Scientist: The target is an SIS domain-containing protein from Alteromonadaceae: MQELIKQSFTESIHTKIAALDVLAPIIETAAMTMLNALLAEKKIICCGESFSHPISLILANALNYKLEHERPGLPAITLCPDPMLSSMLSDEDQATQQFAIQLRAIAQAGDVLVIISSHPNSPTALRTIEAALSKDMLVVALTGSDGGEIAGLLGPNDVEIRVPSDIPIRINEVHQLVTHSICDAIEKTLFPGM

The starting nanobody, numbered sequentially rather than by an antibody scheme, is: QWQLVESGGGLVQAGGSLRLSCTASGFTVSDFLMGWYRQTAGNEREWVAFIWRGGSTHYADSVKGRFTISRDNAKNTVYLQMNSLKPEDTAVYYCAATAVAGGKPYNYWGQGTPVTVSS

The two are predicted to dock like this:
Amino acid sequence: MQELIKQSFTESIHTKIAALDVLAPIIETAAMTMLNALLAEKKIICCGESFSHPISLILANALNYKLEHERPGLPAITLCPDPMLSSMLSDEDQATQQFAIQLRAIAQAGDVLVIISSHPNSPTALRTIEAALSKDMLVVALTGSDGGEIAGLLGPNDVEIRVPSDIPIRINEVHQLVTHSICDAIEKTLFPGM
Amino acid sequence: QWQLVESGGGLVQAGGSLRLSCTASGFTVSDFLMGWYRQTAGNEREWVAFIWRGGSTHYADSVKGRFTISRDNAKNTVYLQMNSLKPEDTAVYYCAATAVAGGKPYNYWGQGTPVTVSS
Repeated sequence: MQELIKQSFTESIHTKIAALDVLAPIIETAAMTMLNALLAEKKIICCGESFSHPISLILANALNYKLEHERPGLPAITLCPDPMLSSMLSDEDQATQQFAIQLRAIAQAGDVLVIISSHPNSPTALRTIEAALSKDMLVVALTGSDGGEIAGLLGPNDVEIRVPSDIPIRINEVHQLVTHSICDAIEKTLFPGM
Repeated sequence: QWQLVESGGGLVQAGGSLRLSCTASGFTVSDFLMGWYRQTAGNEREWVAFIWRGGSTHYADSVKGRFTISRDNAKNTVYLQMNSLKPEDTAVYYCAATAVAGGKPYNYWGQGTPVTVSS
């Protein structure tokens, strides 16, 4: 049993080492995209399915409240599953539109979608990104593997943070580190006196 | 040669008022996130108030209802009106400006202006 646990640690470490030099400048670009939006008083809309949903919640809460030091709350929300809307959409064979519908209702031009997906071909993620682009949002996508169909939707001003792994749990571990790194950069840049 | 110059600090009795001024040169205050911080001896700097580019304001809970941040674009100046001052408000007050331009962040700080509130 200890050897299996040590192997999990080793895999996580190797994934982070593999990501470090490749992702660092891309993570900076994502942080700058979000900083520009926040300075223009736009909001960050966070989204993730399944095991990526808690990571999207952590991102929004770190922005709303704080990562480490007291500072003004920053405008962020998470798109959460709605059982009533899901039921209505399932009746019309449109379950993949759940987040897209919410996004179209609340998004403004210049808002940033941060979408976290360890499964880059998710139909729900694709519909959400399409909705964001139709609202003139910028997209920051935390992905993995080969980026899948998500990579194909993104324009030149959007950012893809693609973790170099095919293992969803290893991808999500890096996504958590990425979200903390972005929040830390934003917080220290906007409020450097802290 | 971008500069922030604070003024208006001094000694005041508890319950009194002061108005701090922060005048910018080399940039336009309405293009920046402008804010006030304060620092007491031996402690970390804490935020006090911010005014965003579009005019939205935020206040720390400890000063909410007593302090008001405002901006006069014609004078390129940000103010902190401090009312109902308490001894706990004794600190050095710093003005700060933040923007992003050309894909890079810019931060500017004033020299600080001391405020002492006596009981």

All structures and changes in binding here are computed, not measured.

The first round is P105→I, in the binder's CDR3. What happens?

Colleague: Predicted affinity increases, and I105 is carried forward. Both side chains rest against target M32 and T189, but binder L33 now also meets target L190. Replacing the rigid proline may let the loop settle more snugly.

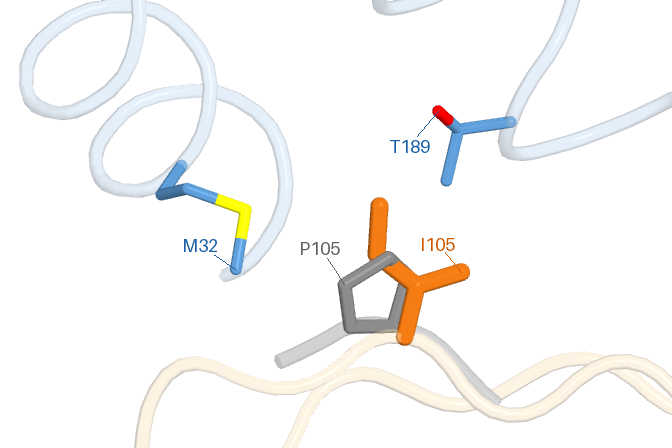
P105→I beside target M32 and T189, with the old side chain gray, the new one orange and target residues blue. Each close-up shows one of several predicted models, with close polar atoms joined by dashes; the text follows the consensus of the predictions, so the two can differ.

Scientist: What about R53→W, in CDR2?

Colleague: It comes out far behind in the prediction, so R53 stays. Arginine lies against target L39 and hydrogen-bonds to its backbone. Tryptophan contacts target L39 and A40 without that bond, and its bulky ring may fit poorly here.

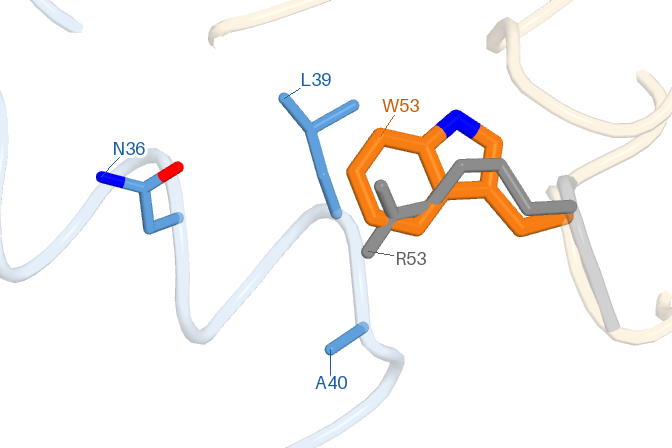
R53→W with target N36, L39 and A40.

Scientist: And T98→R, in CDR3?

Colleague: It is predicted to destabilize the complex greatly and is dropped. Threonine just grazes target L39, T189, L190 and P192. The arginine variant cannot be placed reliably, so crowding by the long, charged side chain is only a guess.

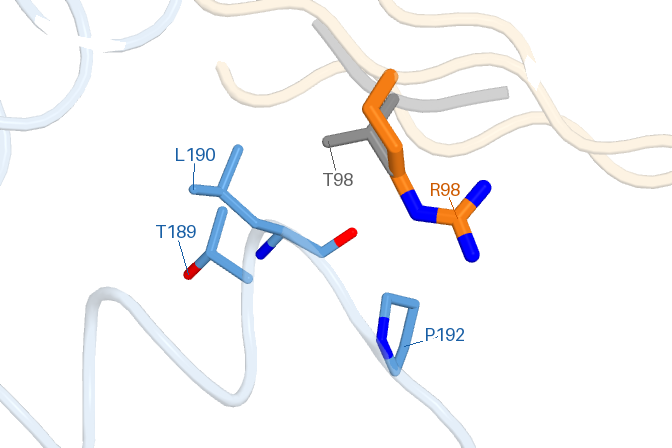
T98→R with target T189, L190 and P192.

Scientist: How does V100→G fare, in the same loop?

Colleague: Computed binding goes down sharply, and valine stays. It sits against target M32, N36 and L39, whereas glycine only brushes the latter two. Binder I105 gains target L35, but binder L33 and R53 lose their packing against target L190 and L39, respectively. This largely hydrophobic patch probably needs a side chain to cover it.

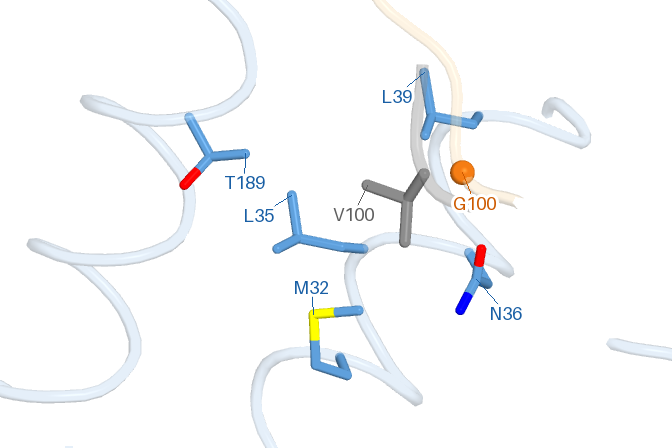
V100→G with target M32, L35, N36, L39 and T189.

Scientist: What does reversing a CDR3 charge with K104→E do?

Colleague: Predicted affinity is essentially unchanged, and K104 is retained. Lysine hardly reaches target M32, and glutamate makes no lasting contact, suggesting that this position contributes little.

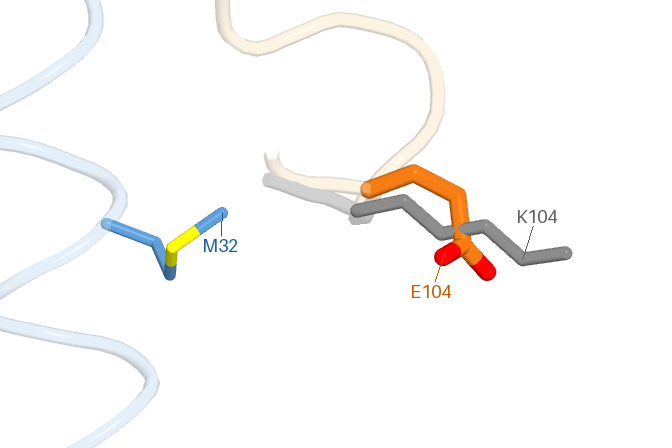
K104→E with target M32.

Scientist: Back in CDR2, what about R53→T?

Colleague: It comes out level in the prediction and is not adopted. Threonine keeps the hydrogen bond to the backbone of target L39 but gives up the packing there, so arginine's length and charge appear dispensable.

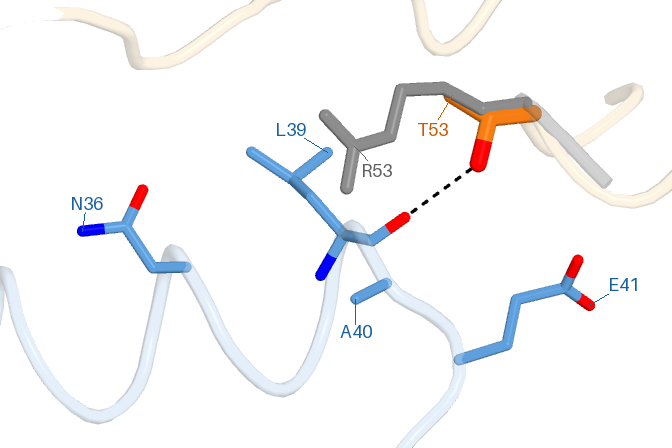
R53→T with target N36, L39, A40 and E41.

Scientist: How does N107→V do, in CDR3?

Colleague: It underperforms badly in silico and is discarded. In the best design so far, asparagine only skims target T189 and P192. Valine presses against P192, but added contact is evidently not enough. Its branched, nonpolar side chain may suit the nearby target backbone less well than an amide does.

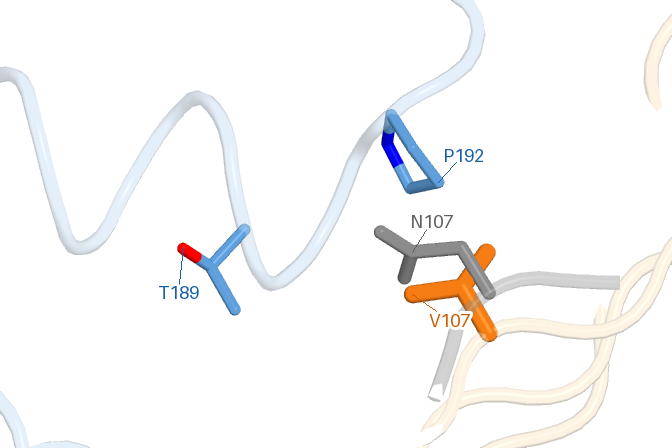
N107→V with target T189 and P192.

Scientist: This round pairs H58→N in CDR2 with N107→Q in CDR3. What is the result?

Colleague: The pair is predicted to stabilize the complex, and both are kept. Binder residue 58 stays against target P72. Glutamine packs against target P192 and hydrogen-bonds to the backbone of target T189, while binder Y37 loses contact with target F191. The longer amide may reach that backbone more easily, but neither substitution can be credited alone.

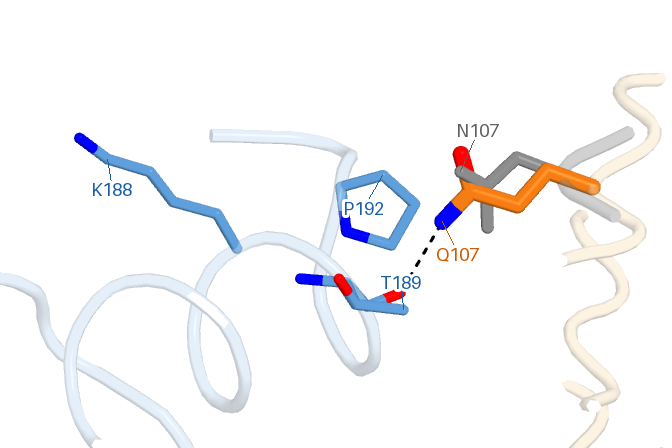
N107→Q with target K188, T189 and P192.

Scientist: What happens with R53→P in CDR2?

Colleague: Computed binding goes up, and P53 joins the best design so far. Proline gives up arginine's hydrogen bond and packing with target L39, only lightly touching that residue and target E41. Elsewhere, framework Y37 gains target F191 and M194. The local contacts don't explain the improvement, though proline may hold CDR2 in a favorable shape.

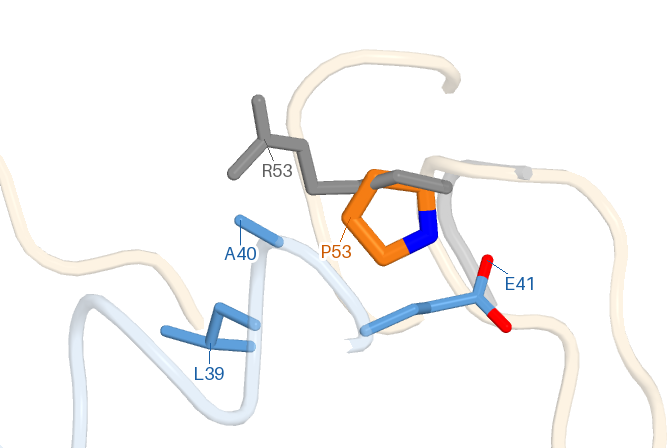
R53→P with target L39, A40 and E41.

Scientist: And T98→R in CDR3, on this updated design?

Colleague: Again it falls far behind in the prediction, so T98 stays. Threonine now rests against target T189, while the arginine variant still has no dependable placement. The repeat suggests that the site itself accommodates arginine poorly.

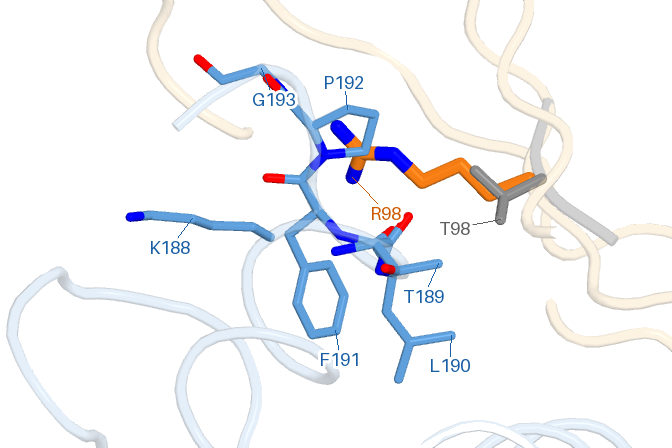
T98→R laid onto the earlier design's pose, with target K188 through G193.

Scientist: What about W52→F together with N58→D, both in CDR2?

Colleague: Predicted affinity decreases steeply, and neither is kept. Tryptophan spans target L38, L39, E41, L74 and F191, of which phenylalanine retains only E41. Aspartate, like asparagine, contacts target P72. Losing the larger ring's hydrophobic coverage is a plausible cause, but the new negative charge could also contribute.

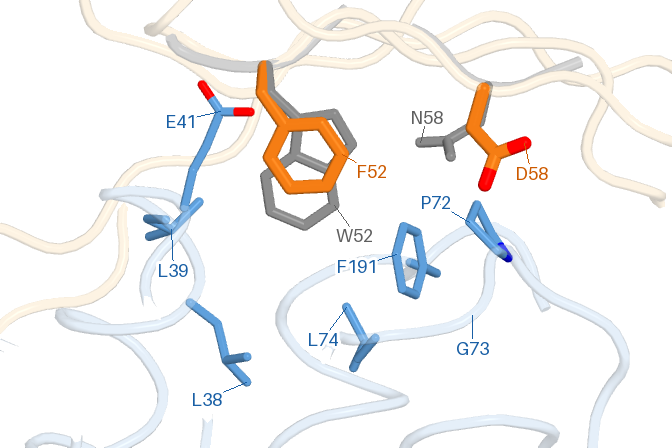
W52→F and N58→D with target L38, L39, E41, P72, L74 and F191.

Scientist: How do P53→L in CDR2 and I105→P in CDR3 fare together?

Colleague: They underperform by a wide margin in silico, so P53 and I105 remain. Leucine packs more closely against target L39, and binder residue 105 still meets target M32 and T189. Binder T98 even gains target L190, and binder Q107 hydrogen-bonds to the backbone of target K188. These contacts don't explain the loss. Both substitutions remove residues favored earlier, and their effects cannot be separated.

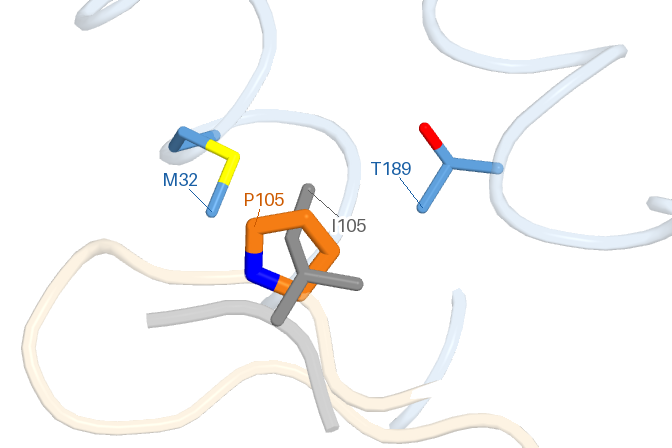
I105→P with target M32 and T189.

Scientist: What does A99→V do in CDR3?

Colleague: It is predicted to destabilize the complex severely, and alanine stays. Alanine just reaches target L39, while valine holds no stable contact and the binder shifts position. Binder Y37 trades target F191 and G193 for P192 and a hydrogen bond to the L190 backbone. Binder W47 gains target F191, and binder L33 loses target L190. The extra bulk may reshape the loop and disturb the whole fit.

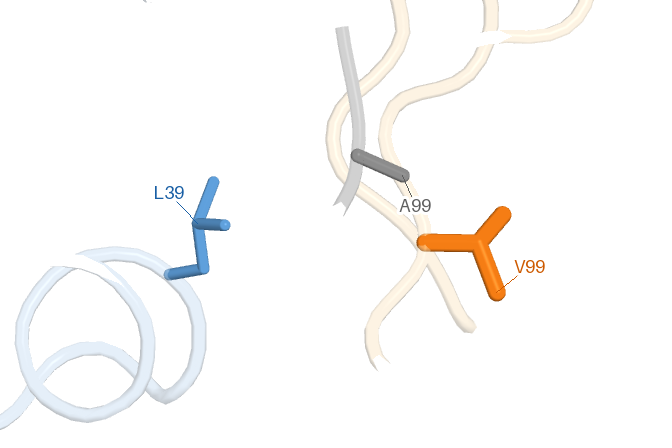
A99→V with target L39.

Scientist: And V100→L, next door?

Colleague: Computed binding holds about steady, and V100 is retained. Both side chains cover target M32, L35, N36 and L39. Taken with the glycine result, this suggests that the patch needs hydrophobic cover and valine already supplies enough.

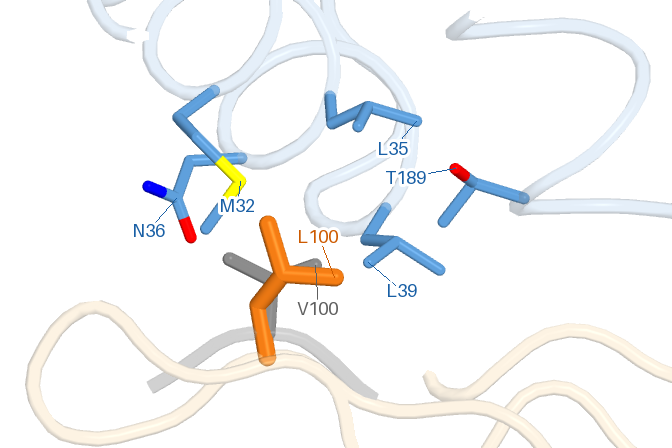
V100→L with target M32, L35, N36, L39 and T189.

Scientist: What about G55→S in CDR2 with T98→V in CDR3?

Colleague: Predicted affinity decreases greatly, and both are dropped. Glycine grazes target E41, whereas serine has no consistent partner. Binder residue 98 moves its contact from target T189 to L39. Binder Y37 and R45 lose target G193, and binder L33 loses target L190. In exchange, Y37 hydrogen-bonds to the L190 backbone, and binder W47 and I105 gain target F191 and L35, respectively. Either substitution could drive this rearrangement.

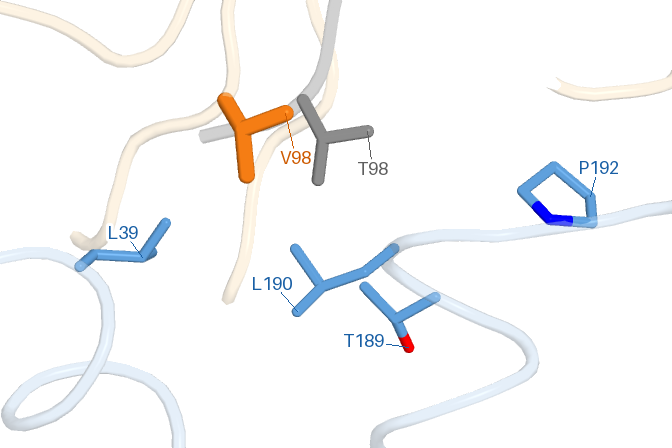
T98→V with target L39, T189, L190 and P192.

Scientist: Which design is best overall?

Colleague: The one carrying R53→P, H58→N, P105→I and N107→Q. It comes out far ahead of the start in the prediction, with a confidently modelled interface: QWQLVESGGGLVQAGGSLRLSCTASGFTVSDFLMGWYRQTAGNEREWVAFIWPGGSTNYADSVKGRFTISRDNAKNTVYLQMNSLKPEDTAVYYCAATAVAGGKIYQYWGQGTPVTVSS

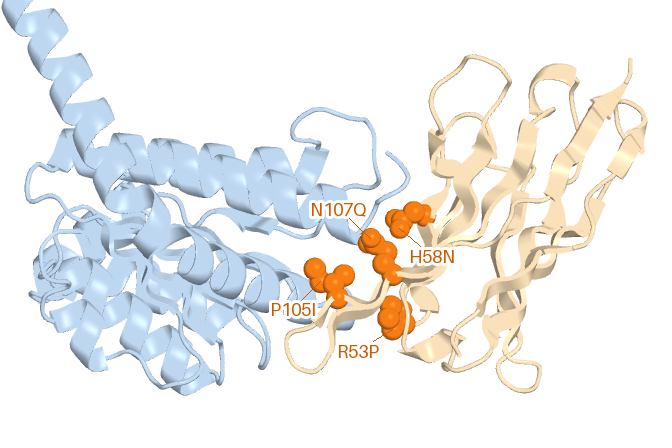
The whole final complex, with the target pale blue, the binder pale orange and side chains that differ from the start as orange spheres.

Scientist: So what does this target want from a binder?

Colleague: The predictions favor hydrophobic coverage supported by a few hydrogen bonds. On the target helix bearing M32, L35 and L39, they favor valine or leucine at binder position 100, with isoleucine at 105 bridging to target T189. Binder W52 supplies a broad aromatic ring linking that helix to target L74 and F191. Binder Y37, R45, W47, F50 and W109 cover the target's P72 loop and F191–M194 tail, though none is varied here.

For polar contacts, binder G54 and S56 hydrogen-bond to target E41, and binder Q107, favored together with N58, offers an amide to the backbone of target T189. At binder position 53, proline does best despite making little contact.

In the binder, the predictions argue against tryptophan at 53, arginine at 98, valine at 99 or 107, and glycine at 100. They also favor keeping W52 and G55, although that evidence comes only from paired substitutions.